# Binder variants against ribose 5-phosphate isomerase from Clostridia

Target sequence: MEYKDLKRYQYEKIIQILCQYNNIDENDIIPLLKDKECKYLLLLLLKSNKCTDEIILEEIMPSKTKTSIKYNFKKAEEKLYVNKDFREKYFEIQKIIKEII

Starting binder sequence: NPPPLTPEQLEDVTETAMNNMRAMLRRARESGRSVGAARRAVRAEFLKFLQKYGVGQEAQREFFRKLAAVN

The two are predicted to dock like this:
């Protein structure tokens, strides 16, 4: 097992768990990314689990600049800070992730 | 040979190993299986990983000290 394979595996599990939580097909990430809340959750979960390599970020936000990606992380973190329901959902999902990866 | 792990990558692997150990020990206890066998299996897997990346002896000792503290 190589480190890059470990991070790829963790990324794939994070996607699967988030899709399952939202009743979305695991093989179609597009609906997940169209929902702003789901996109913000994904970004936060990837960051929390250190799955933010450029290759991974390019797969989920392929035409976005580094500045745009940073902006989306900032917005997601702001939502986490101010919105209790979003924060509880994030921690519930992160707990599930930590038991698997 | 793969490039050496950065300090951040080694920290990430250490955290991952500790989480894996915690989960595997919990599952062993809940299923009535050997805790010692579970601990040995997790240690062996990550020892192979550390050796593959040429992690120095002192860093390996620190890694396994942290892993041994997991219950």
């Amino acid at each position: 097992m190589e480190y890059k394979d470990l991070k790829r595996y963790q990324y794939e599990k994070i996607i699967q768990i988030l899709c399952q939580y939202n009743n979305i097909d695991e093989n179609d990430i597009i609906p997940l990314l169209k929902d702003k809340e789901c996109k913000y959750l994904l970004l936060l979960l990837l960051k929390s689990n250190k799955c933010t390599d450029e290759i991974i970020l390019e797969e989920i936000m392929p035409s976005k600049t580094k500045t745009s990606i940073k902006y989306n992380f900032k917005k997601a973190e702001e939502k986490l800070y101010v919105n209790k329901d979003f924060r509880e959902k994030y921690f519930e999902i992160q707990k599930i992730i930590k038991e698997i990866i | 040979n793969p490039p050496p792990l950065t300090p951040e990558q080694l920290e990430d692997v250490t955290e991952t190993a500790m989480n894996n150990m915690r989960a595997m020990l919990r599952r062993a206890r809940e299923s009535g299986r050997s805790v010692g066998a579970a601990r040995r299996a997790v240690r062996a897997e990550f020892l192979k990983f550390l050796q593959k990346y040429g992690v120095g002896q002192e860093a390996q000792r620190e890694f396994f000290r942290k892993l041994a503290a997991v219950n």

All structures and binding outcomes here were predicted computationally, and none was measured.

## Helix 1 and the two ends of the target chain

Methionine in place of binder Val13 was compared with the starting design, the initial template: a large predicted advantage to the template. Val13, in helix 1, had rested against target Tyr3, whereas the variant could not be placed reliably. The longer side chain may not have fitted beside that ring.

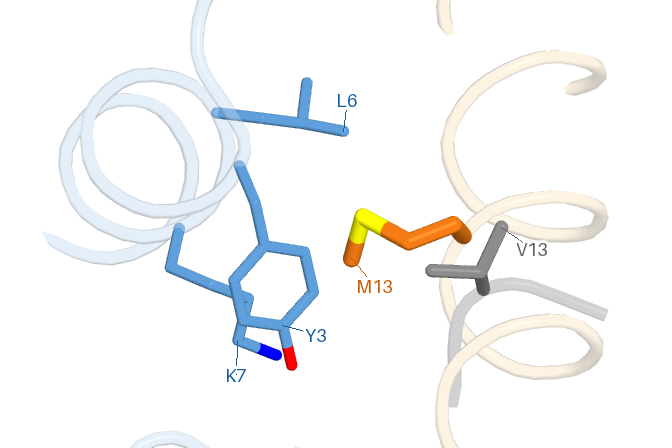
Methionine (new side chain, orange) in place of Val13 (old, gray), with target Tyr3, Leu6 and Lys7 (blue). These views use one predicted model apiece and draw its polar contacts as dashes; some don't hold up in repeat predictions, and the text doesn't count them.

With tyrosine in place of Glu15, methionine in place of Asn19 and lysine in place of Arg26, the binder's modelled grip loosened greatly. Glu15 had formed a salt bridge with target Lys98, while the other two only grazed the target. No dependable arrangement emerged, and the substitutions' effects could not be separated.

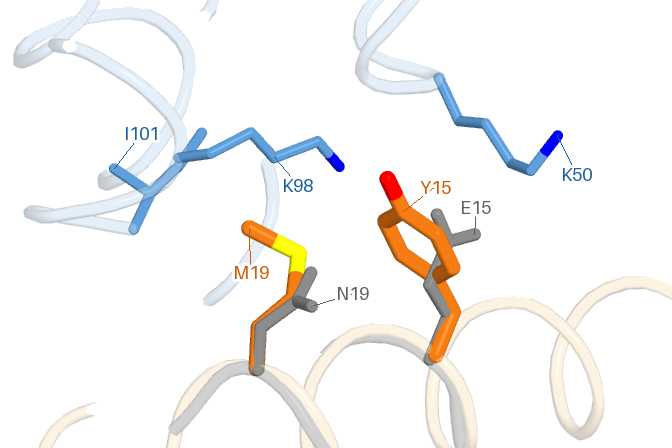
Methionine in place of Asn19 and tyrosine in place of Glu15, overlaid on the template's pose, with target Lys50, Lys98 and Ile101.

As a result of isoleucine in place of binder Ala23, predicted affinity increased greatly. Alanine had made no lasting contact, but isoleucine reached target Glu99 and Ile100, probably burying nonpolar surface. Binder Asn19 and Arg22 gained hydrogen bonds to the backbone of target Lys98, and binder Glu15 switched its salt bridge from that lysine to target Lys50. This design became the template.

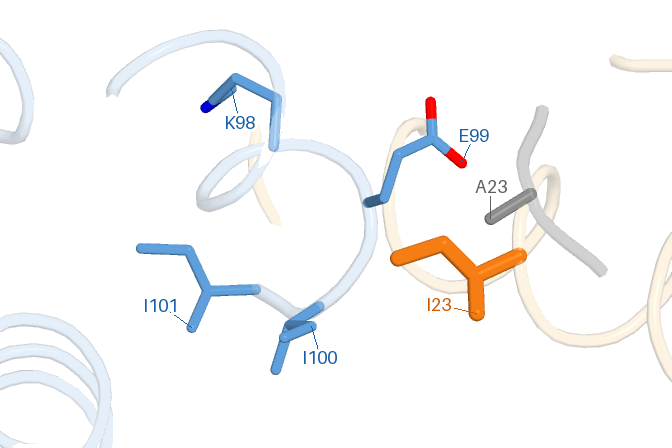
Isoleucine in place of Ala23, with target Lys98 through Ile101.

Serine in place of Asn19, arginine in place of Ile23 and lysine in place of Arg26, versus the template: a large computed advantage to the template. Serine kept the hydrogen bonds to the target backbone at Lys98 and Ile101, while Arg23 traded isoleucine's packing for a backbone hydrogen bond at target Ile100. Binder positions 22 and 26 lost their salt bridges to target Glu99, and a new one between binder Lys52 and target Glu2 apparently did not compensate.

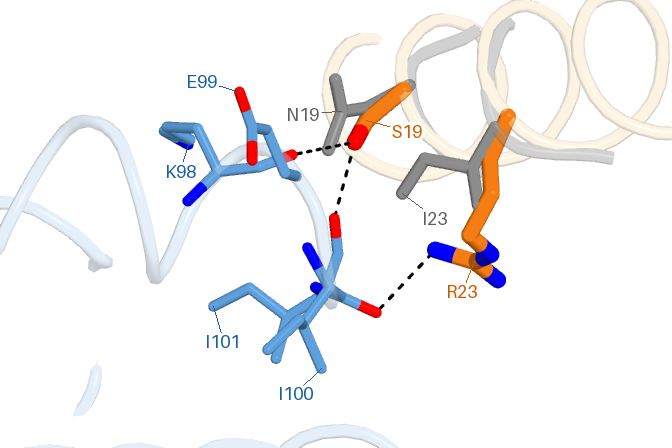
Arginine in place of Ile23 and serine in place of Asn19, with target Lys98 through Ile101.

The binder's predicted grip loosened sharply with tyrosine in place of Asp12, phenylalanine in place of Glu45 and tyrosine in place of Phe49. Asp12 had engaged target Tyr3, Lys7 and Lys50. In helix 2, Phe49 had covered target Met1 through Tyr3, and Glu45 had only brushed Met1. The variant's placement was uncertain, perhaps through crowding.

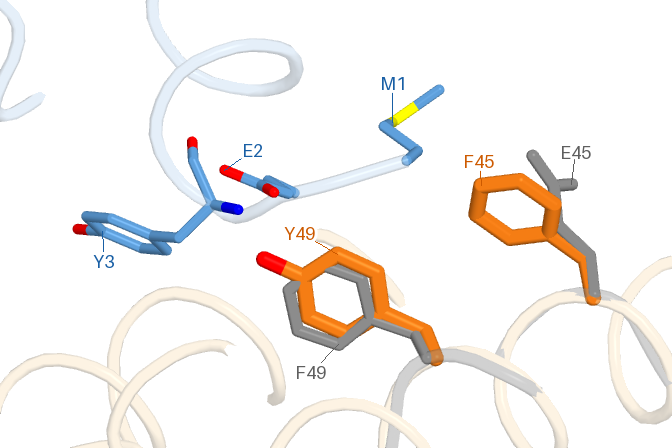
Tyrosine in place of Phe49 and phenylalanine in place of Glu45, overlaid on the template's pose, with target Met1, Glu2 and Tyr3.

## The middle of helix 1 and its surroundings

With alanine in place of binder Arg22, expected affinity decreased. Arginine had hydrogen-bonded to the backbone of target Lys98 and paired with target Glu99. Alanine kept no stable contact, presumably lacking both the reach and the charge.

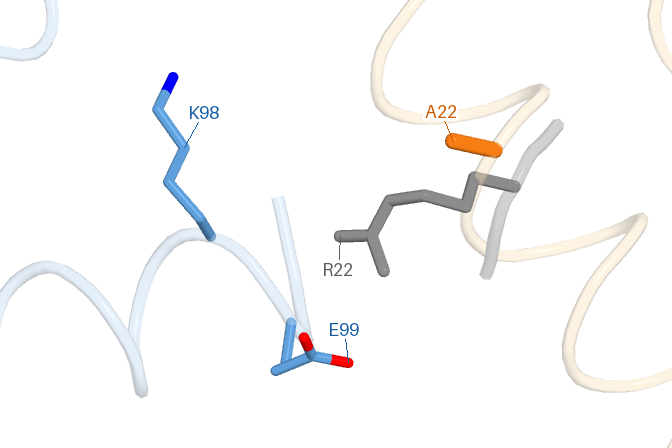
Alanine in place of Arg22, with target Lys98 and Glu99.

Aspartate in place of Glu15, tyrosine in place of Ile23 and phenylalanine in place of Glu45 were set against the template: the prediction strongly favored the template. Glu15 had paired with target Lys50 and Ile23 had lain against target Glu99 and Ile100, but the variant found no convincing position. Tyrosine may have been too bulky, though it was not tested alone.

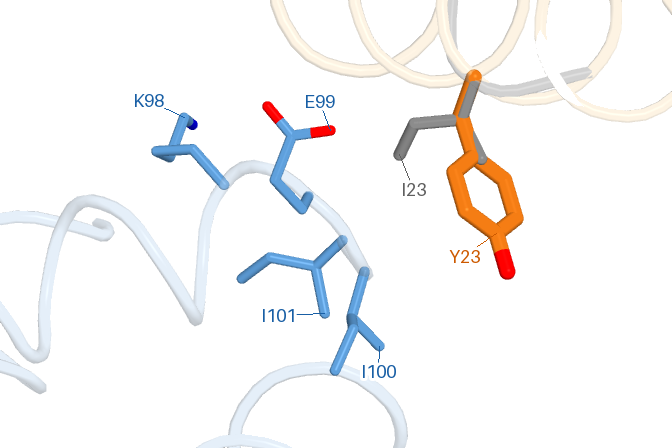
Tyrosine in place of Ile23, overlaid on the template's pose, with target Lys98 through Ile101.

The modelled grip of the design with aspartate in place of Asn19 loosened greatly. Aspartate still touched target Ile101 but lost the hydrogen bonds to the target backbone there and at Lys98. A likely reason is that asparagine's amide can donate to backbone carbonyls, whereas a carboxylate cannot. Contacts also rearranged along helix 1, where Thr16 lost its hydrogen bond to target Gln10.

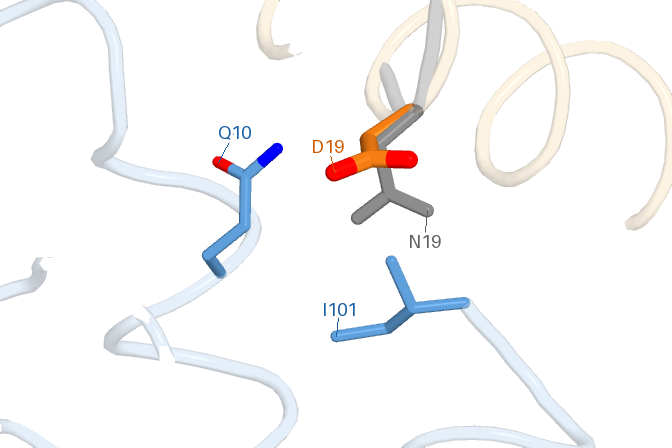
Aspartate in place of Asn19, with the template overlaid on the new pose, beside target Gln10 and Ile101.

As a result of isoleucine in place of Thr16, glutamate in place of Arg22 and arginine in place of Tyr53, the binder's computed affinity fell steeply. Thr16 had hydrogen-bonded to target Gln10, Arg22 had paired with target Glu99, and Tyr53 had bonded to the backbone of target Tyr3. No trustworthy complex emerged. Losing the threonine hydroxyl or bringing like charges together could each have contributed.

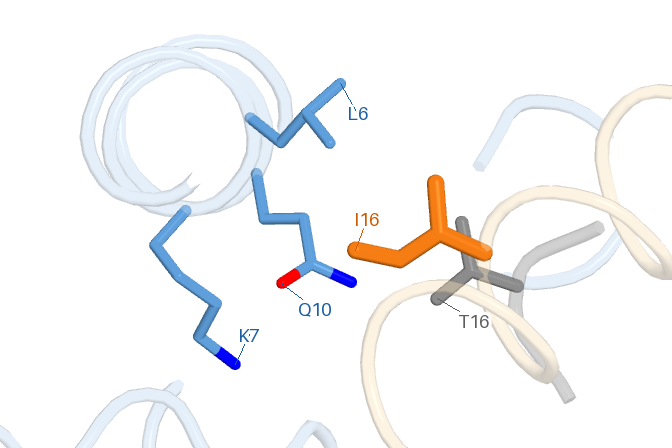
Isoleucine in place of Thr16, with target Leu6, Lys7 and Gln10.

Tyrosine in place of binder Asn19 versus the template: a wide predicted advantage to the template. The ring met target Tyr9, Gln10, Ile100 and Ile101, but asparagine's backbone hydrogen bonds vanished. The binder shifted, and its Asp12 and Val13 lost hold of target Tyr3. The new packing seemed a poor exchange for those contacts.

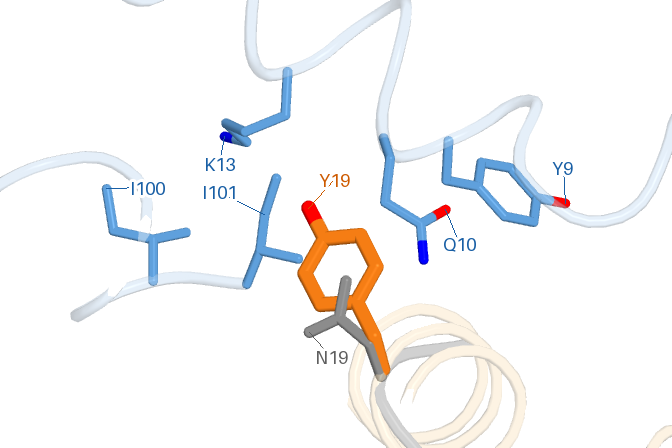
Tyrosine in place of Asn19, with the template overlaid on the new pose, beside target Tyr9, Gln10, Lys13, Ile100 and Ile101.

With tyrosine in place of Thr16, valine in place of Asn19 and phenylalanine in place of Lys52, the binder's expected grip became far looser. Thr16 and Asn19 had both supplied hydrogen bonds, while Lys52 had only skimmed target Met1 and Glu2. Valine's side chain cannot form such bonds, but the variant's placement was too uncertain to establish a cause.

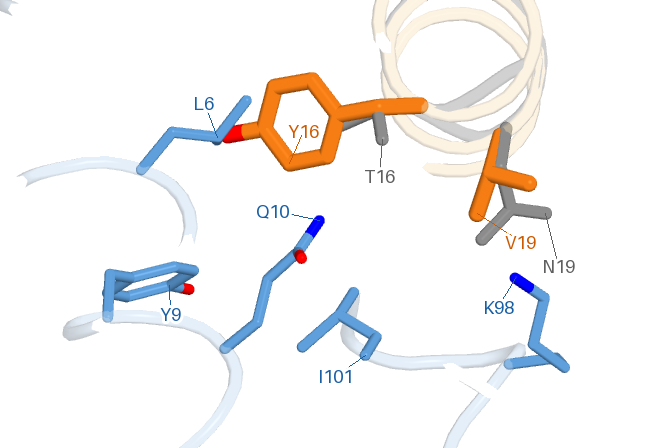
Valine in place of Asn19 and tyrosine in place of Thr16, overlaid on the template's pose, with target Leu6, Tyr9, Gln10, Lys98 and Ile101.

## Around the target's N-terminal helix

With serine in place of binder Asp12, predicted affinity decreased greatly. Aspartate had hydrogen-bonded to target Tyr3, formed a salt bridge with target Lys7 and lain against target Lys50. The variant had no reliable bound position, suggesting that a small neutral hydroxyl could not replace a negative charge among these lysines.

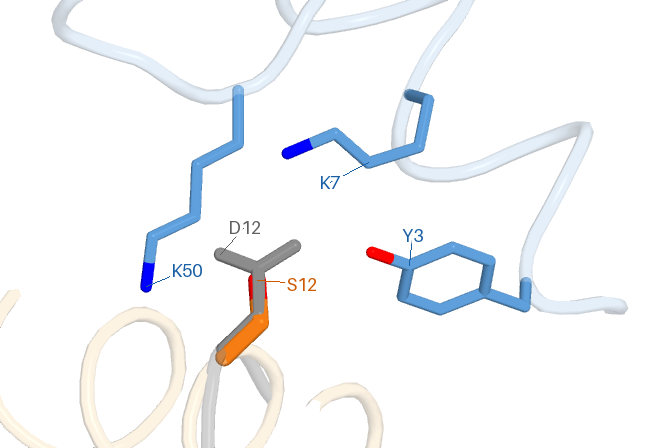
Serine in place of Asp12, overlaid on the template's pose, with target Tyr3, Lys7 and Lys50.

Tryptophan in place of Gln9, aspartate in place of Asn19 and leucine in place of Lys52, versus the template: a large modelled advantage to the template. Gln9 had leaned on target Tyr3 and Asn19 had held the target's C-terminal backbone, but the new contacts could not be resolved. Asp19 had already fared badly alone and may have sufficed to cause this loss.

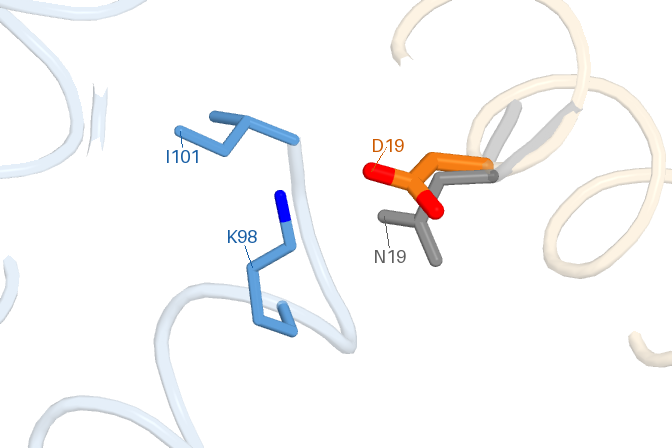
Aspartate in place of Asn19, overlaid on the template's pose, with target Lys98 and Ile101.

The predicted grip of the design with tryptophan in place of Phe46 tightened. Phenylalanine, in helix 2, had made no persistent contact with the target. The larger indole reached target Leu6, plausibly covering more of that hydrophobic side chain. This design became the template, carrying Ile23 and Trp46.

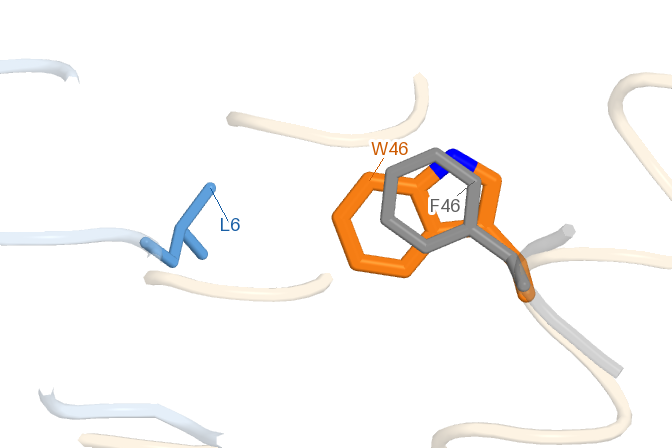
Tryptophan in place of Phe46, with target Leu6.

As a result of lysine in place of Gln9, aspartate in place of Glu15 and asparagine in place of Tyr53, the binder's computed affinity increased. Lys9 stayed against target Tyr3, while Asp15 gave up the salt bridge to target Lys50. Asn53 preserved tyrosine's contacts with target Glu2 and Tyr3 and added a hydrogen bond to the backbone of target Met1. Binder Pro2 and Phe49 also reached target Glu2 and Leu6, respectively. A closer fit around the target's N-terminus may have helped, but no single substitution could be credited. All three entered the template.

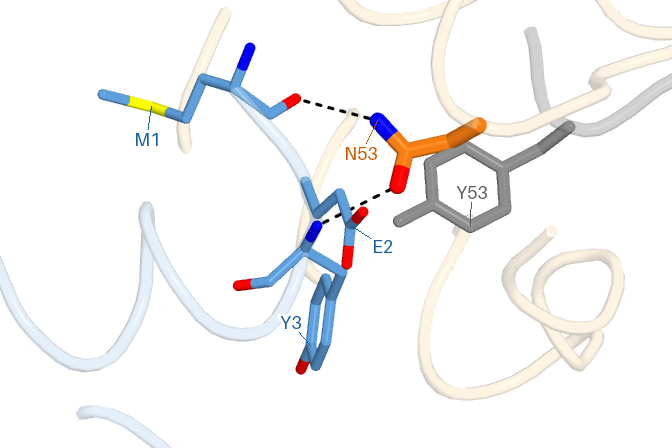
Asparagine in place of Tyr53, with target Met1, Glu2 and Tyr3.

Tyrosine in place of binder Thr16 versus this template: a large predicted advantage to the template. Threonine had nestled against target Leu6 while hydrogen-bonding to target Gln10. The variant could not be seated with confidence, possibly because the ring was too large for that space.

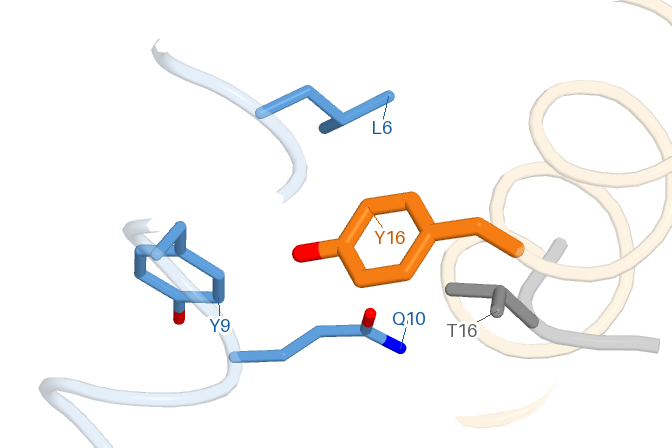
Tyrosine in place of Thr16, with target Leu6, Tyr9 and Gln10.

## The whole interface

The best design carried Lys9, Asp15, Ile23, Trp46 and Asn53. It ranked far above the start in predicted binding, with a confidently modelled interface.

Final binder sequence: NPPPLTPEKLEDVTDTAMNNMRIMLRRARESGRSVGAARRAVRAEWLKFLQKNGVGQEAQREFFRKLAAVN

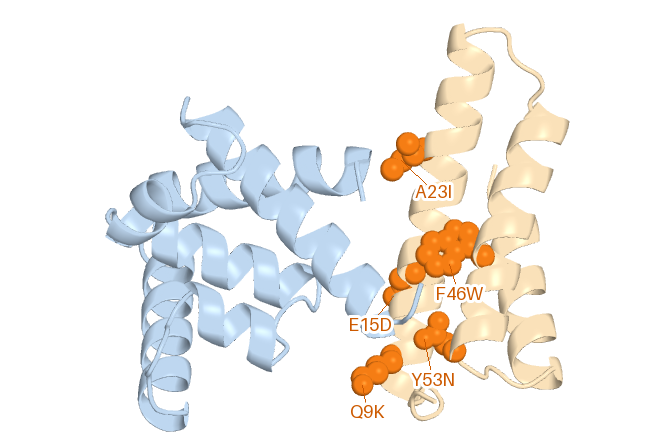
The final complex, with the target pale blue, the binder pale orange and side chains that differ from the start as orange spheres.

The predictions favored a binder that held both ends of the target chain. At the N-terminal end, binder Leu5, Lys9, a compact Val13 and an aromatic Phe49 gathered around target Tyr3, with an acidic Asp12 beside target Lys7 and a small, polar Thr16 beside target Leu6 and Gln10. Tryptophan was favored at binder position 46, although its Leu6 contact was not evident in the final complex. Lys9, Asp15 and Asn53 were supported only as a group.

At the target's C-terminal end, the predictions favored an amide at binder position 19 for backbone hydrogen bonds, a branched hydrophobic side chain at 23, and arginine facing target Glu99 at 22 and, less certainly, 26. They argued against methionine at 13, tyrosine at 16 or 19, aspartate at 19, and trading the charge at 12 or 22 for a small neutral side chain.